Side-chain substitutions in a minibinder against the FMN reductase RutF

Target, the NADH-dependent FMN reductase RutF from Roseobacteraceae: MPSEEITMTDSQTFVEGMSRLAAGVSLVTTIGEDGAPLGMLATAVTSVSADPPTLLVCVNQSATMHADLIRSGTFCVNVLGEANAEIARRFSSGADRAARFATGDWRRVGREAPVLADSLVSFNCRIETTVPGGTHTVVIGRVVDLATPPVTGGPLVYFGRGYLHG

Starting design, a 90-residue helical minibinder: SKDEAEAKLTLKKLQILIAIIENMLNDEKLKKFMEDNGMKGIYEEARKQLDEAKKVAEEGDKEKMKEYLKVLVEILEALVYIRNAMYASQ

Co-folded model of the target and the binder:
């Protein structure tokens, strides 16, 4: 984690972090069995509760990281800003999945989900419950830590939403 | 038994989705946004399915509850997209 400024996420800090999510796209990251970093773009992310701080992500069951996400039980929601456009483009293209993490300011600690250090906000989460549906799984995560870098721009609005499924 | 344990877990998951969806549908800003943007029918269908899911949860039939988990996951995903669109429009 780039900072320990919030080691126990309180509801006010969670609410502020979630306000940065509202209009944008996020990069949801997790870790594979062998320690390899994994990630996908997501727009179906929203808050569930501020106390305890809880969010959800709707994950397509066909997503390549779906099984690893469920297995690892840990993920990070990295809310993207305008400065993160190139990283977003890299994850949206589908090409060269192995190179996706080669650039970008990633914090990687042990077997934890990668954290994008220059995101608008990053929510470190542990899976509390999963609810598989027909084509998607609702992943409900307890926020155990978050990082709020200085705000220097607005949210990334990703215009290529069709190939991101939303 | 294992069948009873599975049904209890299914009920718990269904109740979680019901609570989340109901909270979203009770948001008057979201309701107004949907009405103003031609999605009143979608709102009404979501409310109808939520009401049915509540009846299914009270009955406790495992097969029906599993069916409604799938229905509510789809509804929840749609509502999340719509609410995010509302926020982007502000």
């Amino acid at each position: 984690m780039p900072s320990e400024e919030i080691t126990m996420t309180d509801s006010q800090t969670f609410v502020e972090g979630m306000s940065r999510l509202a209009a944008g796209v996020s990069l949801v990251t997790t870790i594979g069995e062998d320690g390899a970093p994994l990630g996908m773009l997501a727009t179906a992310v929203t808050s569930v509760s501020a106390d305890p701080p809880t969010l959800l992500v709707c994950v397509n069951q066909s997503a390549t990281m779906h099984a690893d996400l469920i297995r690892s039980g840990t993920f990070c929601v990295n809310v993207l800003g305008e400065a993160n456009a190139e990283i977003a483009r890299r994850f949206s293209s589908g090409a060269d999945r192995a190179a996706r993490f080669a650039t970008g300011d990633w914090r990687r600690v042990g077997r934890e989900a990668p954290v994008l250090a220059d995101s608008l906000v990053s929510f470190n989460c542990r899976i509390e419950t999963t609810v598989p549906g027909g084509t998607h799984t609702v992943v409900i995560g307890r926020v155990v830590d978050l990082a709020t870098p200085p705000v220097t721009g607005g949210p990334l609005v990703y215009f290529g939403r069709g190939y991101l499924h939303g | 038994s294992k069948d009873e344990a599975e049904a209890k877990l299914t009920l718990k998951k269904l109740q979680i989705l019901i609570a989340i969806i109901e909270n979203m549908l009770n948001d008057e800003k979201l309701k107004k946004f949907m009405e103003d943007n031609g999605m009143k029918g979608i709102y009404e269908e979501a409310r109808k399915q939520l009401d049915e899911a509540k009846k299914v949860a009270e009955e406790g039939d495992k097969e029906k509850m599993k069916e409604y988990l799938k229905v509510l996951v789809e509804i929840l995903e749609a509502l999340v997209y719509i609410r995010n669109a509302m926020y982007a429009s502000q």

The site lay on the target's β-strands and adjoining loops. Target residues Val48, Leu56, Cys58, Val131, Val138 and Ile140 formed a nonpolar surface, accompanied by the polar groups of Thr43, Thr46, Ser47 and His136. Binder helix 1 met this surface through Lys13, Leu17 and Ile20. Helix 4 supplied the remaining contacts, from Leu69 beside target Val131 to Tyr87 and Ala88 beside target Ala22 and Ala23.

All structures were computed, and the effect of each substitution was inferred from a prediction of the interface rather than measured. Each round was built on, and compared with, the best sequence up to that point, called the working design.

In round 1, Lys70 to Ala gave higher predicted affinity and was retained. Both residues rested against target Gly133 from helix 4, while binder Leu69 and Val73 lost contact with target Val131. A small, helix-favoring alanine may have suited this close approach better than a flexible lysine, although the contacts alone did not explain the gain.

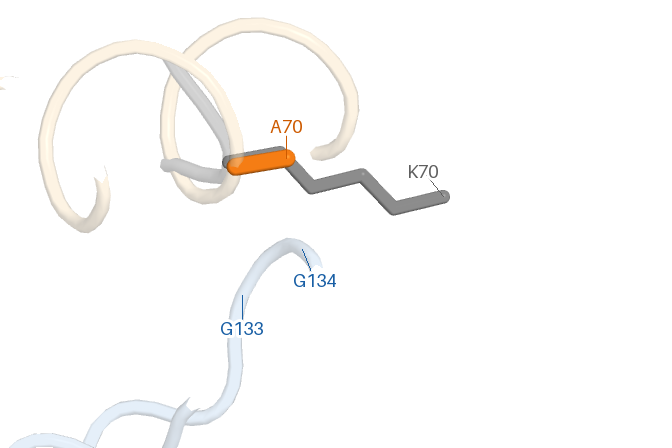
Lys70 to Ala beside target Gly133 and Gly134, with the old side chain in gray, the new one in orange and target residues in blue. Only one of the repeated predictions is pictured each time, with dashes for its possible hydrogen bonds; only those that persist from model to model count as bonds in the text.

Round 2 combined Glu77 to Asp with Ala88 to Met, and predicted binding was far weaker. Glu77 had touched target Cys58 and hydrogen-bonded to His136, whereas the shorter aspartate reached only Cys58. Met88 kept target Ala23 and added Pro155, and binder Glu74 gained hydrogen bonds to target Thr135. Losing His136 may have outweighed these additions, but neither substitution was tested alone. Both were discarded.

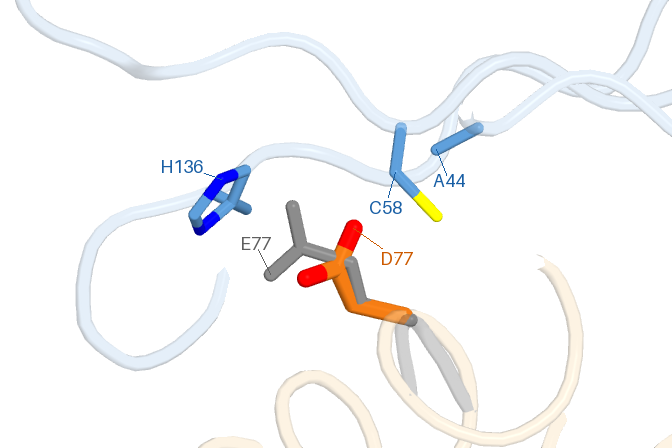
Glu77 to Asp near target Ala44, Cys58 and His136, with the earlier binder superimposed on the new pose.

Ala85 to Asp and Tyr87 to Val, in round 3, lowered predicted affinity and were not kept. Position 85 had no consistent target contact in either form, and Val87 sat against target Ala22, which the tyrosine had only grazed. These contacts did not account for the decline; possibly two residues of modest helix propensity loosened the end of helix 4.

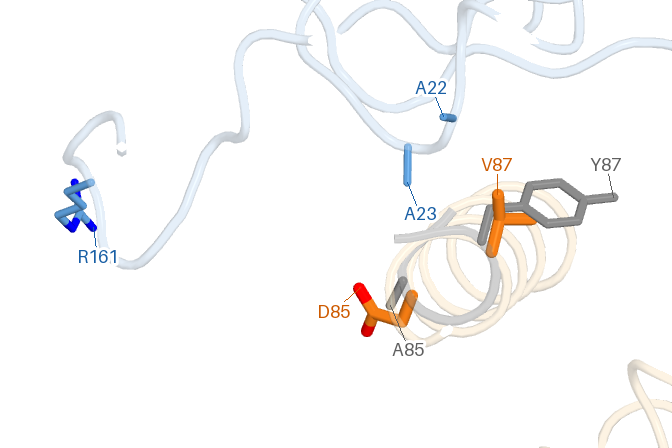
Tyr87 to Val and Ala85 to Asp, with target Ala22, Ala23 and Arg161.

Round 4 paired Leu17 to Glu with Asn84 to Asp. Predicted affinity was far lower, and the variant could not be placed reliably on the target. Leu17 had covered target Val131, and Asn84 had hydrogen-bonded to the backbone of target Thr43 and Val45. A carboxylate is costly to bury against valine and cannot donate hydrogen bonds as an amide does, so either change could have been responsible.

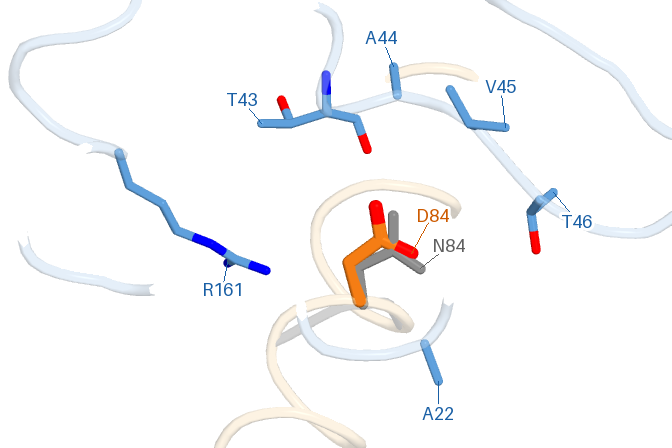
Asn84 to Asp near target Thr43, Ala44, Val45 and Thr46, with the variant superimposed on the earlier pose.

In round 5, Ile16 to Phe alone made predicted binding much weaker. The isoleucine in helix 1 had only skimmed target Thr129 and Ile140. Phenylalanine engaged Ile140, but the binder shifted, separating its Ile20 from target Val48 and Leu56, and its Leu76 from Leu56. The ring was probably too bulky to fit without disturbing the central nonpolar contacts.

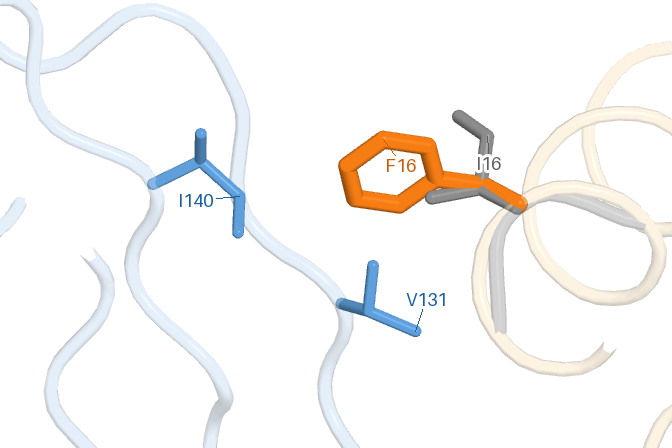
Ile16 to Phe beside target Val131 and Ile140, with the earlier binder superimposed on the new pose.

Val73 to Asn and Asn84 to Trp followed in round 6, giving much lower predicted affinity and no dependable binding geometry. Val73 had lain against target Gly133, His136 and Val138, where a polar amide would probably be poorly satisfied. Tryptophan, in turn, was unlikely to reproduce the hydrogen bonds from Asn84 to the target backbone. The working design still carried only Lys70 to Ala.

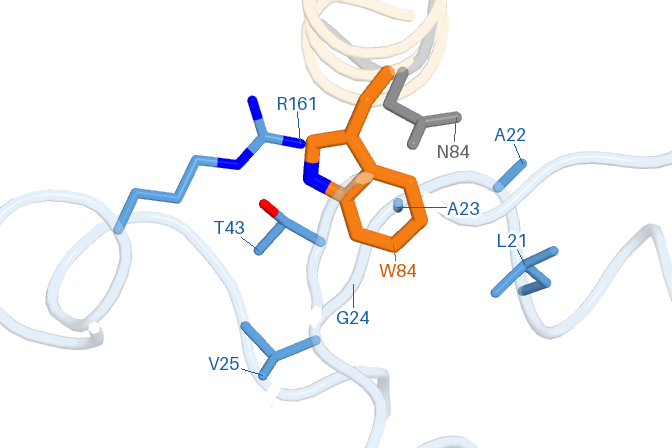
Asn84 to Trp near target Ala22, Ala23, Thr43 and Arg161, with the variant overlaid on the earlier pose.

Round 7 introduced Lys13 to Asn and Gln15 to Asn in helix 1. Predicted binding was stronger, and both joined the working design. Asn13 stayed against target Val131 but lacked the lysine's hydrogen bond to the Thr130 backbone, while position 15 had no stable target contact before or after. Contacts also loosened between binder Ala70 and target Gly133, and between binder Val73 and target His136. The gain thus had no evident explanation at the interface.

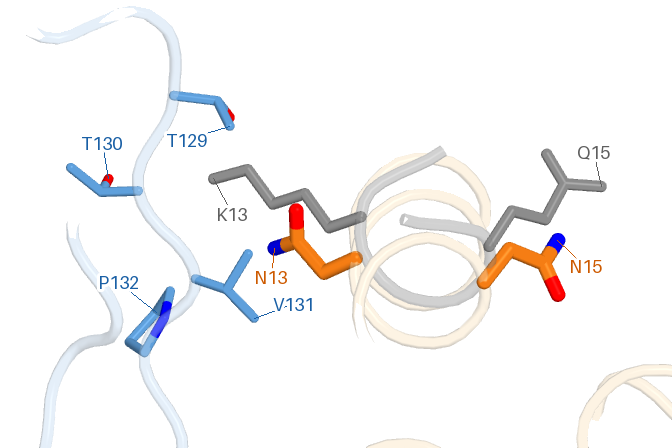
Lys13 to Asn and Gln15 to Asn, with target Thr129, Thr130, Val131 and Pro132.

With Ala70 to Met and Glu77 to Ser, round 8 produced far lower predicted affinity. Met70 restored contact with target Gly133, but Ser77 scarcely reached target Cys58 and His136, and binder Val80 lost target Val45. As in round 2, the result suggested that position 77 needed a larger side chain, although the methionine may have contributed.

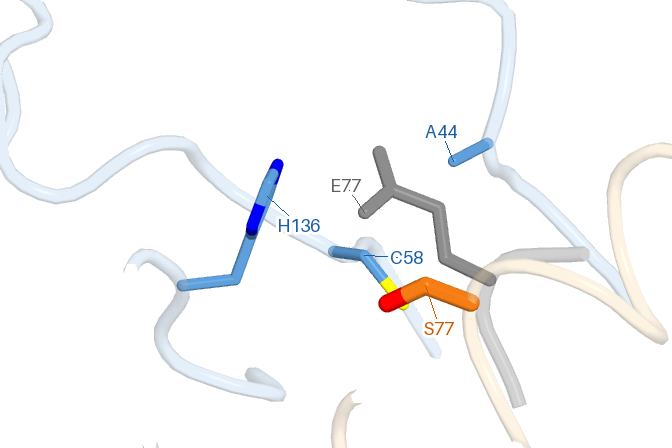
Glu77 to Ser near target Ala44, Cys58 and His136.

Round 9 tested Ile20 to Asn with Tyr87 to Ala, and predicted binding became much weaker. Asn20 only brushed target Leu56, on which the isoleucine had rested, and Ala87 lost the tyrosine's contact with target Ala22. The binder moved, and its Leu76 also left Leu56. This resemblance to round 5 pointed to the importance of covering Leu56, without excluding a role for Tyr87.

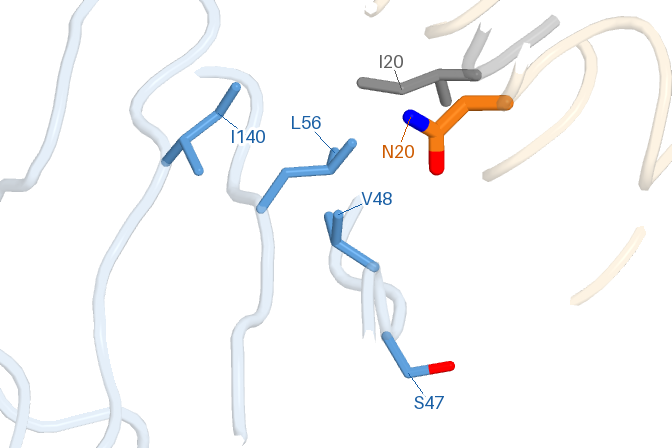
Ile20 to Asn near target Ser47, Val48, Leu56 and Ile140.

Leu69 to Ile, in round 10, left predicted affinity essentially unchanged and was not adopted. Both isomers made only glancing contact with target Val131, Pro132 and Gly133, consistent with a peripheral position that tolerated a change in branching.

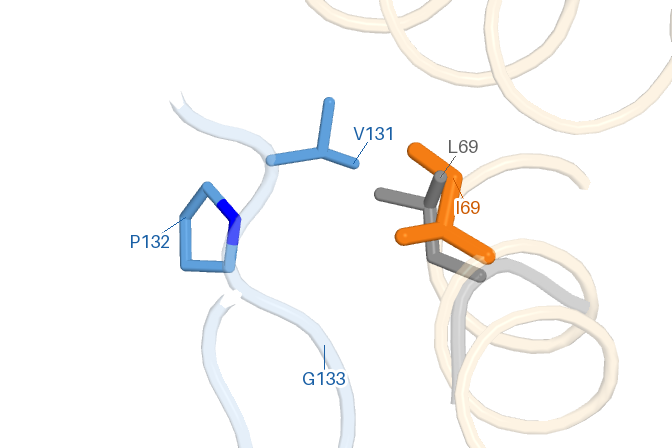
Leu69 to Ile beside target Val131, Pro132 and Gly133.

In round 11, Asn13 to Arg and Glu77 to Gln gave comparable predicted binding, so the working design stood. Arg13 kept target Val131, added Pro132 and hydrogen-bonded to the Thr130 backbone. Gln77 preserved the contacts with target Cys58 and His136 and hydrogen-bonded to the latter, which Glu77 no longer did in the working design. Binder Tyr87 lost target Ala22. The extra hydrogen bonds brought no apparent net benefit, perhaps because they replaced similar bonds to water.

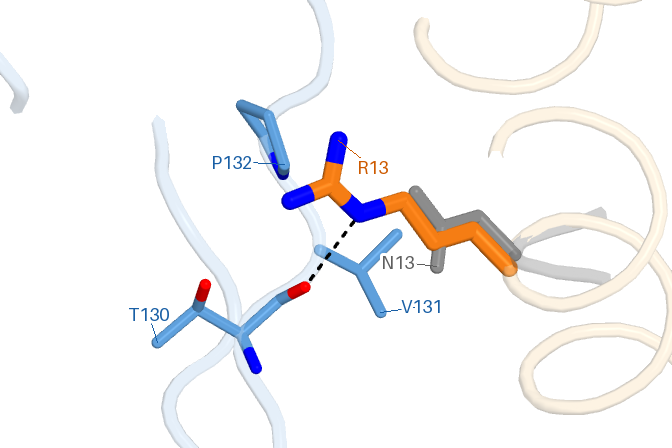
Asn13 to Arg beside target Thr130, Val131 and Pro132.

Round 12 brought Leu17 to Lys and Leu69 to Asp, for which predicted affinity was far lower and the binder's placement uncertain. Leu17 had lain directly on target Val131, with Leu69 at the margin of the same patch. Together with round 4, this suggested that charge of either sign was unfavorable at position 17, though both variants carried a second substitution.

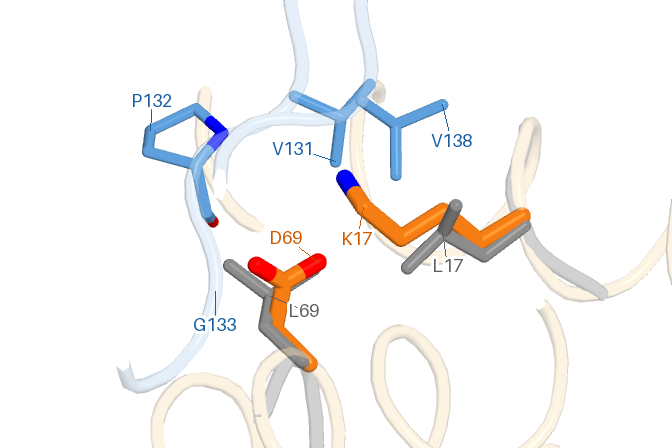
Leu17 to Lys and Leu69 to Asp near target Val131, Pro132, Gly133 and Val138, with the variant overlaid on the earlier pose.

After Val73 to Ala and Leu76 to Tyr in round 13, predicted binding was much weaker, and no well-defined complex emerged. Val73 had contacted target Gly133 and Val138, and Leu76 had spanned target Leu56 and Val138. Alanine may have left a cavity, while tyrosine may have forced a large ring and a hydroxyl into a closely fitted nonpolar region.

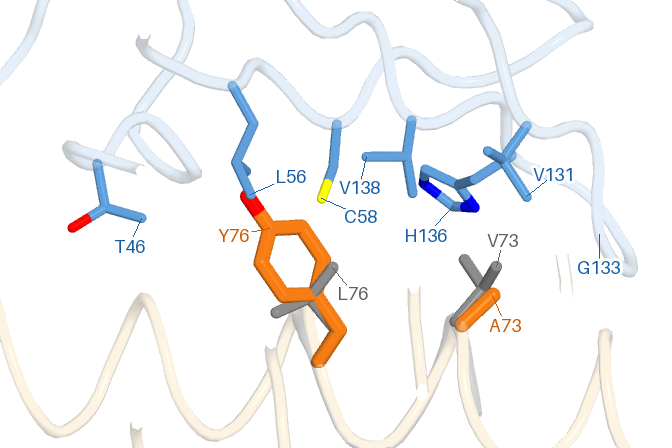
Val73 to Ala and Leu76 to Tyr near target Leu56, Gly133 and Val138, with the variant superimposed on the earlier pose.

Round 14 combined Glu77 to Ile with Tyr81 to His, yielding higher predicted affinity, and both were carried forward. Ile77 maintained the contacts with target Cys58 and His136 without a charge. Tyr81 had made no consistent target contact, whereas His81 lay against target Thr43 and Ala44 and hydrogen-bonded to Thr43. Binder Ile16 also gained contact with target Val131. Easier burial at position 77, the new contacts at position 81, or both could explain the improvement.

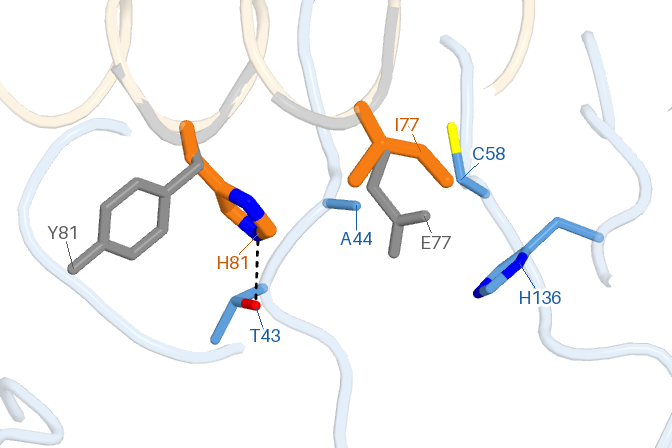
Glu77 to Ile and Tyr81 to His, with target Thr43, Ala44, Cys58 and His136.

In round 15, Asn13 to Asp and Ala46 to Ser made no appreciable difference to predicted affinity and were not retained. Asp13 touched target Val131 as asparagine had, and binder position 46, in helix 3, had no persistent target contact with either side chain. Position 13 appeared to tolerate either charge.

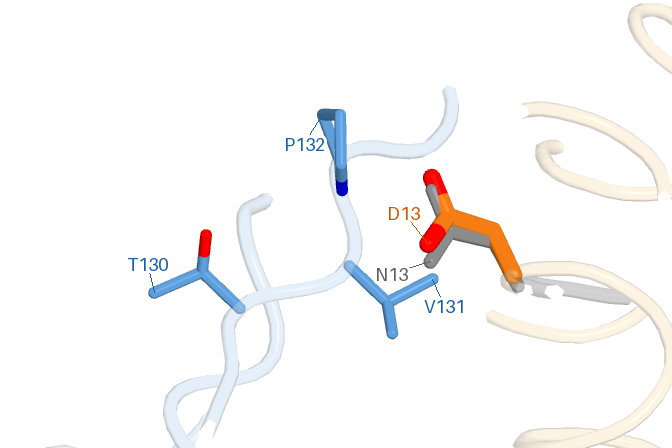
Asn13 to Asp beside target Thr130, Val131 and Pro132.

The best design was that of round 14, with a confidently modelled interface and far stronger predicted binding than the start. It carried Lys13 to Asn, Gln15 to Asn, Lys70 to Ala, Glu77 to Ile and Tyr81 to His.

Final design: SKDEAEAKLTLKNLNILIAIIENMLNDEKLKKFMEDNGMKGIYEEARKQLDEAKKVAEEGDKEKMKEYLAVLVEILIALVHIRNAMYASQ

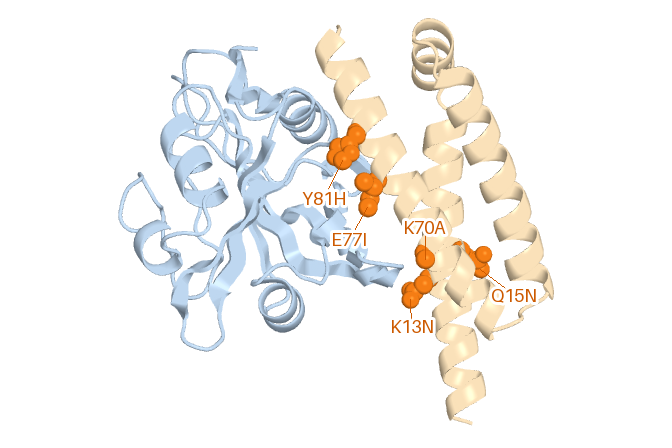
The final complex, with the target in pale blue, the binder in pale orange and side chains that differ from the start as orange spheres.

Overall, the predictions favored medium-sized aliphatic side chains across the target's strands: binder Ile16 and Leu17 on target Val131, binder Ile20 and Leu76 on target Leu56, and binder Val73 and Leu76 on target Val138. At binder position 77, they favored a side chain large enough to meet both target Cys58 and His136, with no hydrogen bond required. Farther along helix 4, Val80 covered target Ala44 through Thr46, and Tyr87 met target Ala22. Polar binder residues completed the modelled interface, with His81 hydrogen-bonding to target Thr43, Arg83 to target Thr46 and Ser47, and Asn84 to the backbone of target Thr43 and Val45. Val80 and Arg83 were never varied.

Elsewhere on the binder, alanine was preferred to lysine at position 70, and position 13 was permissive. The predictions disfavored phenylalanine at 16 and, on the less certain evidence of paired substitutions, charged or polar residues at 17, 20 and 73, size changes at 73 and 76, short polar side chains at 77, and replacement of Asn84. Preserving the close nonpolar fit appeared to matter more for predicted affinity than adding contacts at its edge.